# Side-chain changes in a minibinder against a PqqD family protein

The site on this PqqD family protein from Pseudomonadota posed a mixed chemical problem. Its strands and helices presented hydrophobic side chains close to several carboxylates and an arginine, so a binder had to cover nonpolar surface while accommodating the neighbouring charges. No design described here was made or assayed; all structures and outcomes were computed.

Target sequence: MQYRPNEPDVVSEILDGEAVVIHLQSGTYYSLRDAALDVWQGLAAGWTADDIAACLADDAGVARESVAEPVADFVAQLVAEELVVPYATAGRDAARPFAPRGVFAAPQLQKFTDMQEMLLIDPIHEVTEAGWPIKNPKAE

Starting binder, 82 residues: QRRRERERERKRARRLFEKAQARFLAAIRELIELEEGEEELRRRFRSDGERRAWYEYRNQLIAQINVYLFLMMFYRRRIERQ

In silico complex, binder last:
């Protein structure tokens, strides 16, 4: 089964080894690092959980069966949080979507709800009201 | 050893805050340019498809701005915990 990020309800950005993933409908956000980031990037590139797990195991020099279940469990968590949805495609990106790490630890889904009020308020309207530099051309 | 790790994480958080801020400002500039050209583009839209594509891009850009603002707050909080 292939999965893709649940756009546009879920948005994300990757900065230097960390993805911050935001579910705009629930007002929750998540931090993904290490193997969790790799799995996220792999799914976004059309890779299956099995392909991702095989790649991570090869990178770390460990048995694939020691990686397959943690990866599958993590993908199930992403599904349960509605961060990814089933997606059918004829293929995947040929280029691997993440750099080798050389180690493997079970991917962790770090979930936060401490900014839920802000995220449930229309973020577009908040940015428009707070930071419309277009509306203040006289500061030019 | 543990002091060095905290310092490394603080420096990383500062660097990521600055990267998020740069992306936020770049997206704001893009939105300004897009909005300044809106009236001229409305006169030139040849189809409802072109109009929809323009508004979809504008909305996506606004969503990106909100994500970068959120990232700035996220990394700012991480710096403060150090």
């Amino acid at each position: 089964m292939q999965y893709r990020p649940n756009e546009p309800d879920v948005v994300s950005e990757i900065l230097d080894g960390e993805a911050v993933v935001i579910h705009l409908q629930s007002g929750t956000y998540y931090s993904l690092r290490d193997a969790a980031l790799d799995v996220w990037q792999g799914l976004a590139a059309g890779w299956t959980a099995d392909d991702i797990a095989a790649c991570l195991a090869d990178d770390a020099g460990v048995a694939r069966e020691s990686v397959a279940e943690p990866v599958a469990d993590f993908v199930a968590q992403l599904v349960a949080e509605e961060l990814v949805v089933p997606y059918a495609t004829a293929g995947r990106d040929a280029a691997r979507p993440f750099a080798p790490r050389g180690v493997f630890a079970a991917p962790q889904l770090q979930k936060f709800t401490d900014m839920q009020e802000m995220l449930l308020i229309d973020p577009i309207h908040e940015v428009t009201e707070a930071g419309w530099p277009i509306k203040n051309p006289k500061a030019e | 050893q543990r002091r060095r790790e905290r310092e490394r994480e603080r420096k990383r958080a500062r660097r990521l805050f600055e990267k998020a801020q740069a992306r936020f400002l770049a997206a704001i500039r893009e939105l300004i340019e897009l909005e300044e050209g809106e009236e001229e583009l409305r006169r030139r839209f040849r189809s409802d498809g072109e109009r929809r594509a323009w508004y979809e891009y504008r909305n996506q850009l606004i969503a990106q701005i909100n994500v970068y603002l959120f990232l700035m707050m996220f990394y700012r909080r991480r710096i403060e915990r150090q």

In each step, a script introduced changes into the reference, meaning the best design up to that point, and the variant was compared with it. All changes were to the binder, which met the target through two helices.

## 1. Positions 77 and 78

In the second helix, arginine 77 was changed to glycine and arginine 78 to tyrosine. Arg77 had formed a salt bridge with target Asp114 and touched Met115; Arg78 had paired with target Glu18 while lying near the like-charged Arg33. The variant was predicted to bind more loosely and was dropped. It could not be placed reliably on the target. Lost charge pairing and a helix weakened by glycine were both plausible causes.

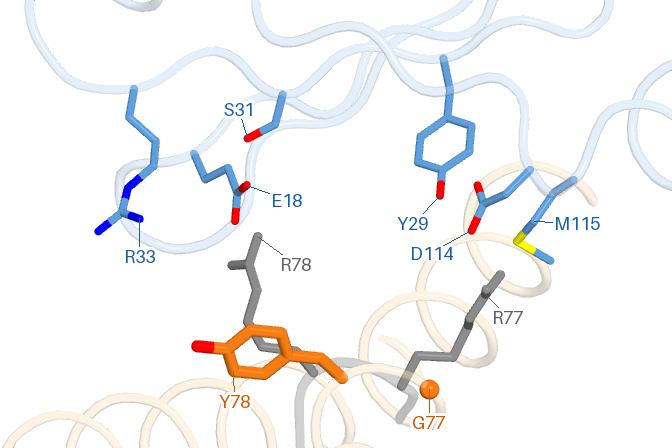
Arginine 77 to glycine and arginine 78 to tyrosine near target Glu18, Arg33, Asp114 and Met115, with old side chains gray, new ones orange and target residues blue. Only one of the repeated predictions is pictured each time, with dashes for its possible hydrogen bonds; only those that persist from model to model count as bonds in the text.

## 2. Position 35

Glutamate 35, a first-helix residue without persistent target contact, was changed to histidine. With this change, the modelled binder held the target less firmly, and the reference stood. No dependable binding geometry emerged, and the contacts offered no explanation.

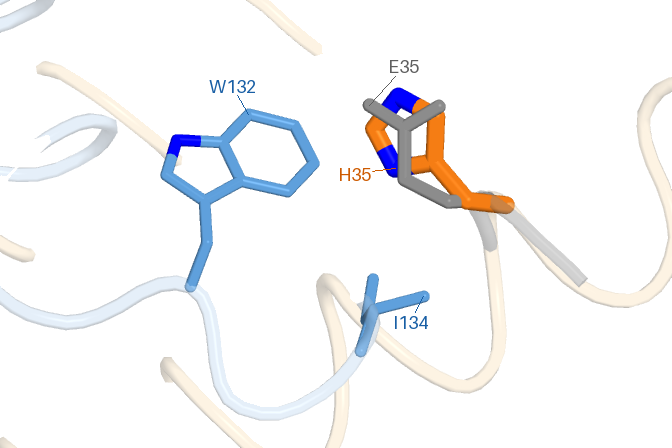
Glutamate 35 to histidine, overlaid on the earlier design's pose, with target Trp132 and Ile134.

## 3. Position 9

Glutamate 9 of the first helix, which formed a salt bridge with target Arg33, was changed to arginine. The variant's affinity was estimated to be lower than that of the reference, and it was discarded. Its placement was uncertain, but the charge reversal probably turned an attraction into a repulsion.

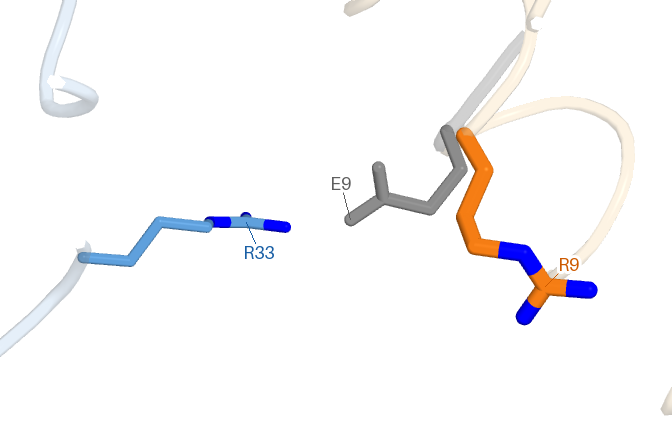
Glutamate 9 to arginine, overlaid on the earlier design's pose, with target Arg33.

## 4. Positions 39 and 69

Glutamate 39 in the first helix was changed to glutamine, and leucine 69 in the second to phenylalanine. Neither had made lasting contact with the target. Carrying both changes, the modelled complex appeared more stable and became the reference.

Gln39 remained out of contact, whereas Phe69 lay against target Ile121 and Pro123. The binder shifted, bringing its Phe24 onto target Pro123 and Val127 and its Ile28 onto target Ile124. The larger ring may have helped engage this nonpolar patch, although the two changes were not tested separately.

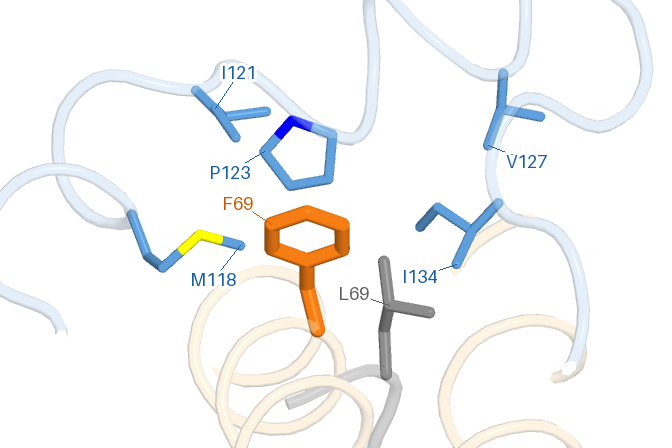
Leucine 69 to phenylalanine, with target Met118, Ile121, Pro123 and Val127.

## 5. Position 71

Leucine 71, which reached from the second helix to target Glu13 and Val20, was changed to valine. For this variant, the interface was predicted to bind far better, and it became the reference.

Val71 touched only target Val20. Binder Phe74 gained target Phe112 and Met115, and binder Phe70 exchanged target Met115 for Leu119, while binder Ile28 left target Ile124. The shorter side chain probably let the helix settle against the strands and seat the neighbouring rings more favorably.

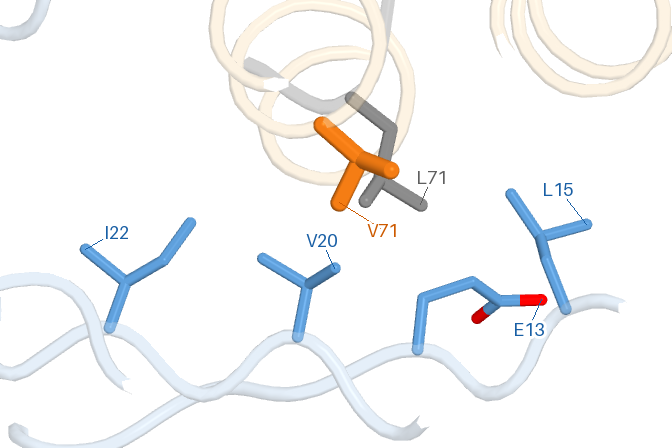
Leucine 71 to valine, with target Glu13, Leu15, Val20 and Ile22.

## 6. Position 35

Glutamate 35, still without a regular target partner, was again changed to histidine. This time, the variant was predicted to bind much like the reference, which was kept. His35 found no partner either. The contrast with step 2 suggested that the effect depended on the rest of the design.

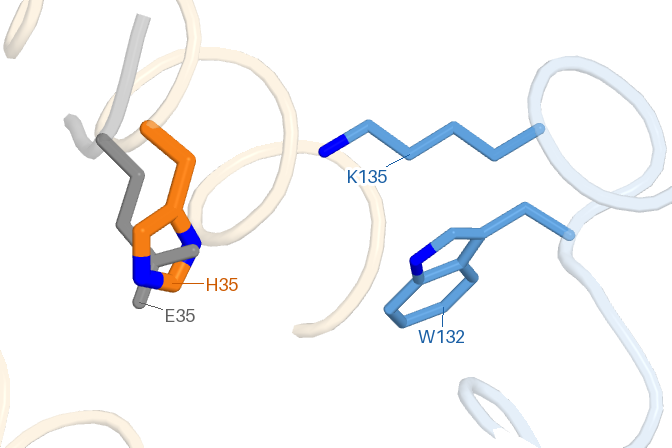
Glutamate 35 to histidine, with target Trp132 and Lys135.

## 7. Position 36

Glutamate 36, also in the first helix and outside the interface, was changed to glutamine. With this change, the modelled binder held the target about as firmly, and the reference stayed. Gln36 merely grazed target Asn136, so the charge here seemed to matter little.

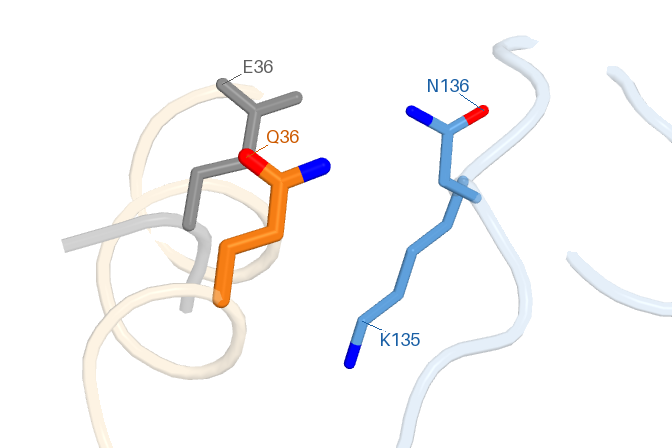
Glutamate 36 to glutamine, with target Lys135 and Asn136.

## 8. Positions 16, 29 and 70

Leucine 16 was changed to glutamine, arginine 29 to leucine and phenylalanine 70 to leucine. In the first helix, Leu16 had rested on target Leu15 and Asp16, and Arg29 had no consistent partner; in the second, Phe70 had covered target Ile22, Leu24 and Leu119. Affinity was estimated to be close to that of the reference, and the changes were not kept.

Gln16 retained contact with target Leu15 and hydrogen-bonded to its backbone. Leu29 brushed target Ile134, and Leu70 met target Ile22, Tyr29, Met118 and Leu119. Binder Leu25 gained target Trp132, while binder Arg15 lost its salt bridge to target Asp16. Gains and losses may have balanced.

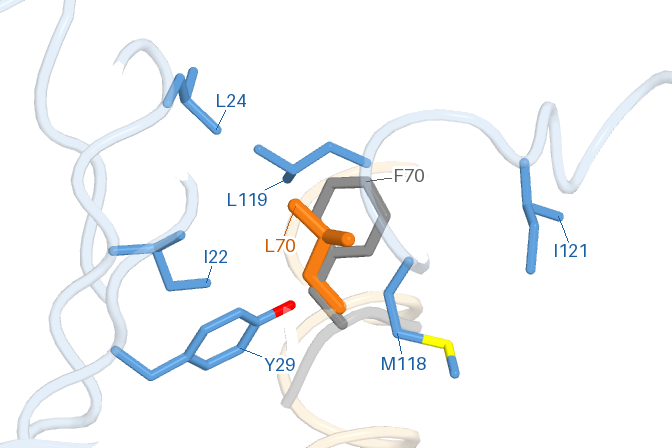
Phenylalanine 70 to leucine, with target Ile22, Leu24, Tyr29, Met118 and Leu119.

## 9. Positions 66 and 82

Asparagine 66, against target Pro123 in the binder's second helix, was changed to arginine, and the unengaged terminal glutamine 82 to leucine. Carrying these changes, the modelled complex appeared about as stable as the reference, which remained. Arg66 preserved the proline contact and Leu82 made none. Binder Leu16 and Arg23 lost touch with target Leu15, without evident net cost.

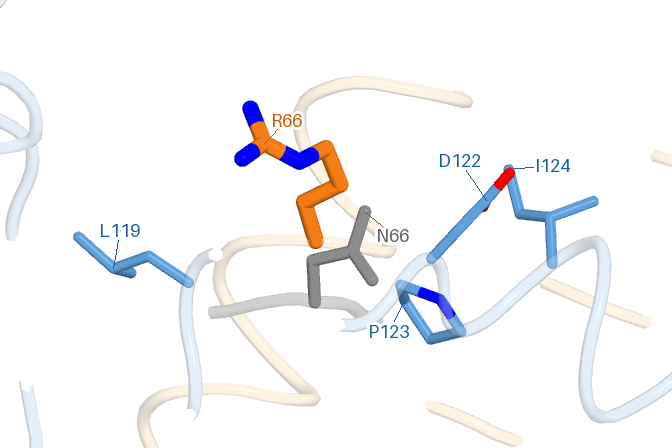
Asparagine 66 to arginine, with target Asp122, Pro123 and Ile124.

## 10. Positions 12 and 74

Arginine 12 was changed to leucine and phenylalanine 74 to tyrosine. From the first helix, Arg12 had hydrogen-bonded to the target Asp16 backbone and paired with Glu18, close to Arg33. From the second, Phe74 had nestled among target Val20, Tyr29, Phe112 and Met115. For this variant, the interface was predicted to bind far worse, and it was rejected.

Leu12 lost contact, the binder shifted, and its Arg15 parted from target Asp16. Tyr74 hydrogen-bonded to target Glu18 but left Phe112. Either the missing polar anchor or a hydroxyl in a largely nonpolar pocket could have been responsible.

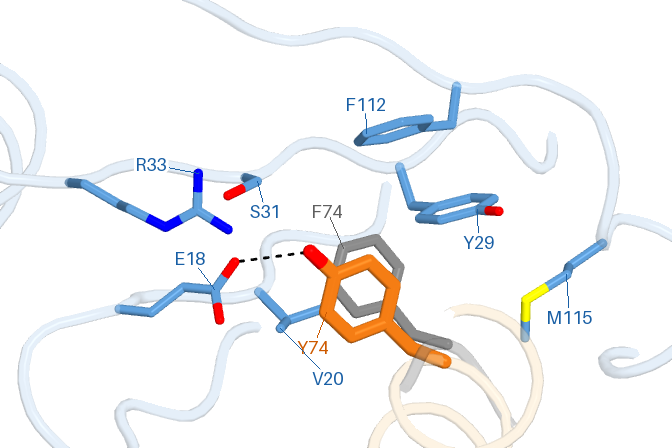
Phenylalanine 74 to tyrosine, with target Glu18, Val20, Tyr29, Phe112 and Met115.

## 11. Position 66

Asparagine 66, beside target Pro123, was changed to arginine on its own. The variant was predicted to bind about as tightly as the reference and was not adopted. Arg66 kept the proline contact and added a salt bridge to target Asp122, and binder Arg81 reached target Phe112. The new ion pair may have barely repaid the cost of displacing water and ordering a flexible side chain.

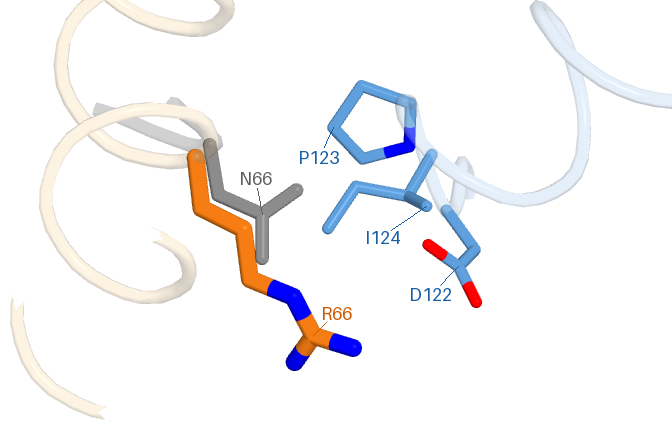
Asparagine 66 to arginine, with target Asp122 and Pro123.

## 12. Positions 19, 24 and 71

In the first helix, lysine 19 was changed to glutamine and phenylalanine 24 to isoleucine; in the second, valine 71 was changed to leucine. Lys19 had skimmed target Leu15 and Asp16, Phe24 had rested on target Pro123, and Val71 on target Val20. With these changes, the modelled binder held the target far less firmly, and the reference stood.

Gln19 stayed marginal, and Ile24 touched target Trp132 instead of the proline. Leu71 spread over target Glu13, Leu15 and Val20, while binder Tyr75 lost target Leu15, Glu18 and Val20. Crowding by leucine would agree with step 5, although the other changes could have contributed.

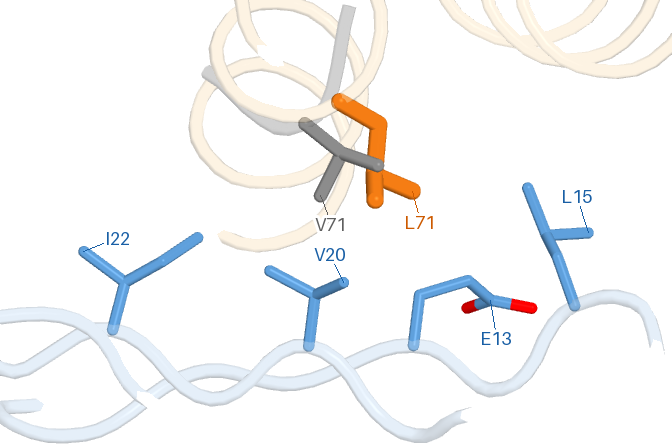
Valine 71 to leucine, with target Glu13, Leu15 and Val20.

## 13. Positions 16 and 74

Leucine 16, against target Leu15 and Asp16, was changed to isoleucine. Phenylalanine 74, among target Val20, Tyr29, Phe112 and Met115, was changed to histidine. Affinity was estimated to be far lower than that of the reference, and the variant was dropped.

Ile16 made only glancing contacts, His74 no longer reached target Val20, and binder Arg78 lost its salt bridge to target Glu18. As in step 10, a more polar ring may have suited the pocket poorly, but isoleucine's different shape was an equally possible cause.

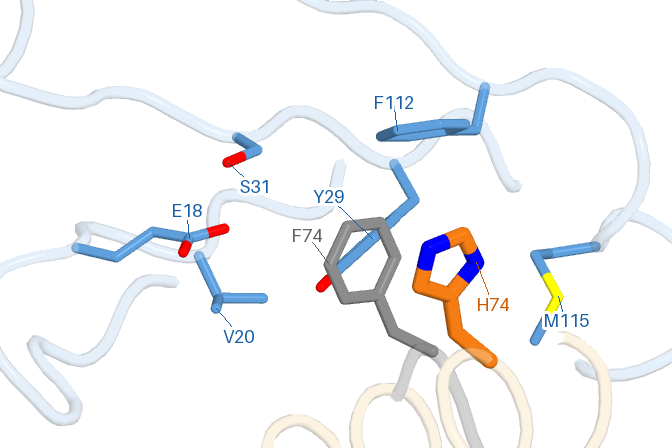
Phenylalanine 74 to histidine, with target Val20, Tyr29, Phe112 and Met115.

## 14. Positions 16, 19 and 66

Leucine 16 was changed to valine, lysine 19 to serine and asparagine 66 to aspartate. Leu16 had touched target Leu15 and Asp16, as Lys19 had more lightly, and Asn66 had touched target Pro123. Carrying these changes, the modelled complex appeared far less stable and was discarded.

Val16 kept only target Leu15, Ser19 remained peripheral, and binder Arg12 lost its bonds to target Asp16 and Glu18. Asp66 paired with target Lys138 but sat near the like-charged Asp122. Both a loosened first helix and charge repulsion were plausible explanations.

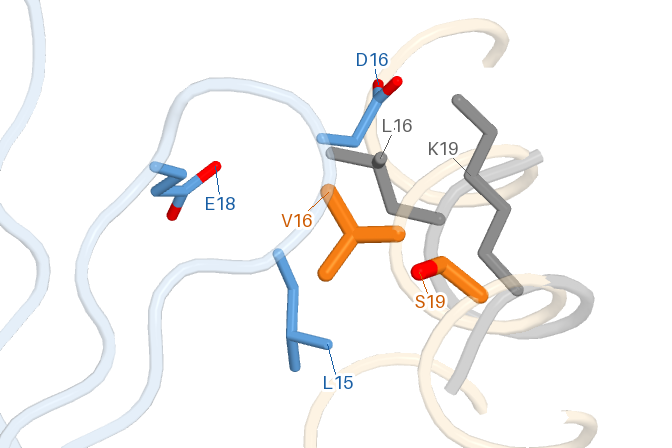
Leucine 16 to valine and lysine 19 to serine, with target Leu15, Asp16 and Glu18.

## 15. Positions 15, 24 and 70

Arginine 15 of the first helix was changed to glutamate, phenylalanine 24 to tyrosine and phenylalanine 70 to leucine. Arg15 had paired with target Asp16, Phe24 had touched target Pro123, and Phe70 had covered target Ile22, Leu24 and Leu119. For this variant, the interface was predicted to bind about equally well, and the reference was retained.

Glu15 had no partner. Tyr24 lay on target Pro123 and Val127 and hydrogen-bonded to the proline's backbone. Leu70 made the same nonpolar contacts as in step 8, plus a backbone hydrogen bond to target Tyr29. The lost salt bridge was apparently either dispensable or offset.

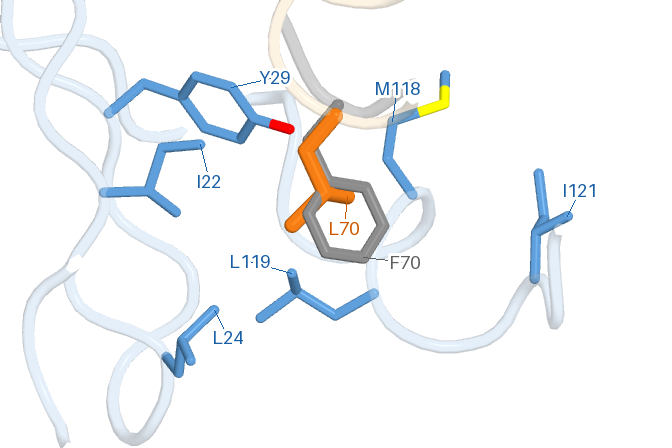
Phenylalanine 70 to leucine, with target Ile22, Tyr29, Met118 and Leu119.

## 16. Positions 36 and 67

The noncontacting glutamate 36 was changed to alanine, and valine 67, which met target Val11 from the second helix, to threonine. The variant was predicted to bind much like the reference and was not carried forward. Ala36 stayed clear of the target, while Thr67 preserved the Val11 contact, probably because threonine closely matches valine in shape.

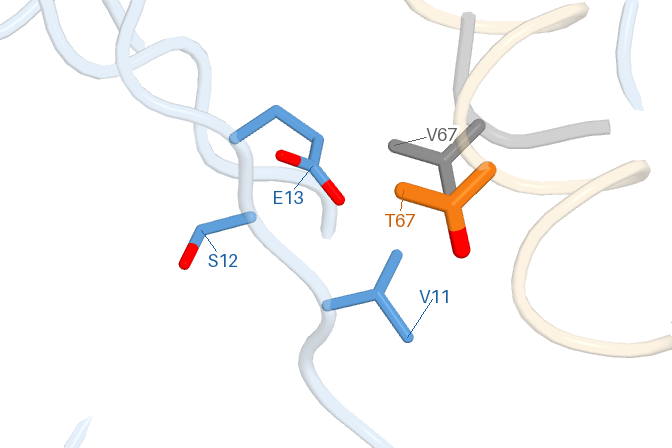
Valine 67 to threonine, with target Val11, Ser12 and Glu13.

## 17. Positions 15, 16 and 66

Arginine 15 was changed to phenylalanine, leucine 16 to isoleucine and asparagine 66 to glycine. Arg15 had paired with target Asp16, Leu16 had touched target Leu15 and Asp16, and Asn66 had touched target Pro123. With these changes, the modelled binder held the target far less firmly, and the reference stood.

No trustworthy arrangement was obtained. Steps 8 and 15 argued against the lost salt bridge as the sole cause. A β-branched residue at position 16 had again accompanied a large decline, though never in isolation, and glycine may also have weakened the second helix.

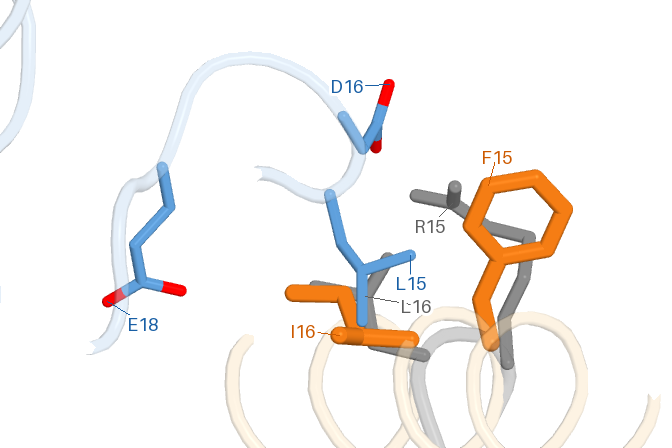
Arginine 15 to phenylalanine and leucine 16 to isoleucine, overlaid on the earlier design's pose, with target Leu15, Asp16 and Glu18.

## 18. Positions 23, 65 and 81

Arginine 23 was changed to lysine, isoleucine 65 to threonine and arginine 81 to glutamine. In the first helix, Arg23 had paired with target Glu13, hydrogen-bonded to the Ile14 backbone and touched Leu15. In the second, Ile65 had met target Ile124, and Arg81 had paired with target Asp114. Affinity was estimated to be higher than that of the reference, and this variant replaced it.

Lys23 kept only target Leu15, Thr65 still met target Ile124, and Gln81 hydrogen-bonded to target Asp114. Binder Arg78 left target Glu18 and gained Phe112. With several polar bonds lost, the contacts did not readily explain the improvement, and no single change could be credited.

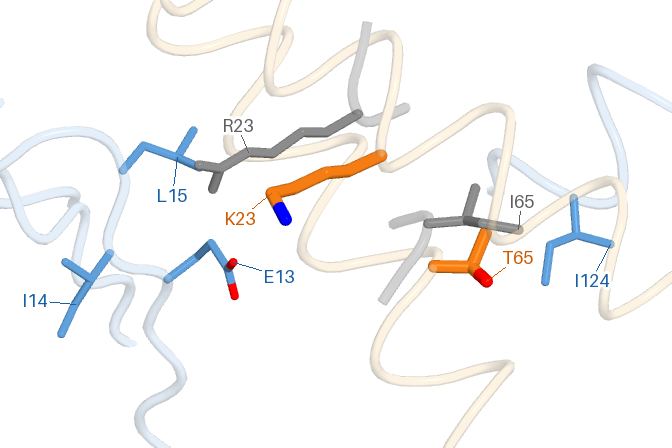
Arginine 23 to lysine and isoleucine 65 to threonine, with target Glu13, Ile14, Leu15 and Ile124.

## The resulting design

The best design overall combined the changes from steps 4, 5 and 18, and carried Lys23, Gln39, Thr65, Phe69, Val71 and Gln81. It was predicted to bind far better than the starting binder, and its interface was modelled with confidence.

Final binder: QRRRERERERKRARRLFEKAQAKFLAAIRELIELEEGEQELRRRFRSDGERRAWYEYRNQLIAQTNVYFFVMMFYRRRIEQQ

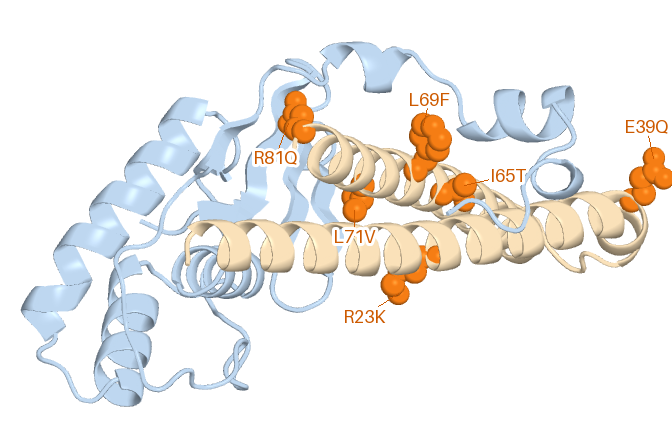
The whole final complex, with the target pale blue, the binder pale orange and side chains that differ from the start as orange spheres.

## What the predictions favored

The predictions favored a closely fitted nonpolar face on the binder's second helix. The clearest preference was for valine over leucine at position 71, against target Val20. Beside it, phenylalanine 74 occupied the pocket formed by target Val20, Tyr29, Phe112 and Met115. Position 70 accepted phenylalanine or leucine, and position 67 valine or threonine. The favored designs also covered target Pro123 with aromatic rings at binder positions 24 and 69.

Around this core, they kept complementary polar groups: binder Glu9 against target Arg33, binder Arg12 against the target Asp16 backbone and Glu18, and binder Arg77 and Arg78 near target Asp114. An added salt bridge at position 66 brought no predicted gain, nor did replacing glutamate 36.

The predictions argued against reversing the charge at position 9 or enlarging valine 71 to leucine. On the weaker evidence of combined changes, they also disfavored polar rings at position 74, β-branched residues at position 16, aspartate at position 66, glycine within the second helix, and removal of Arg12 or of Arg77 and Arg78 together.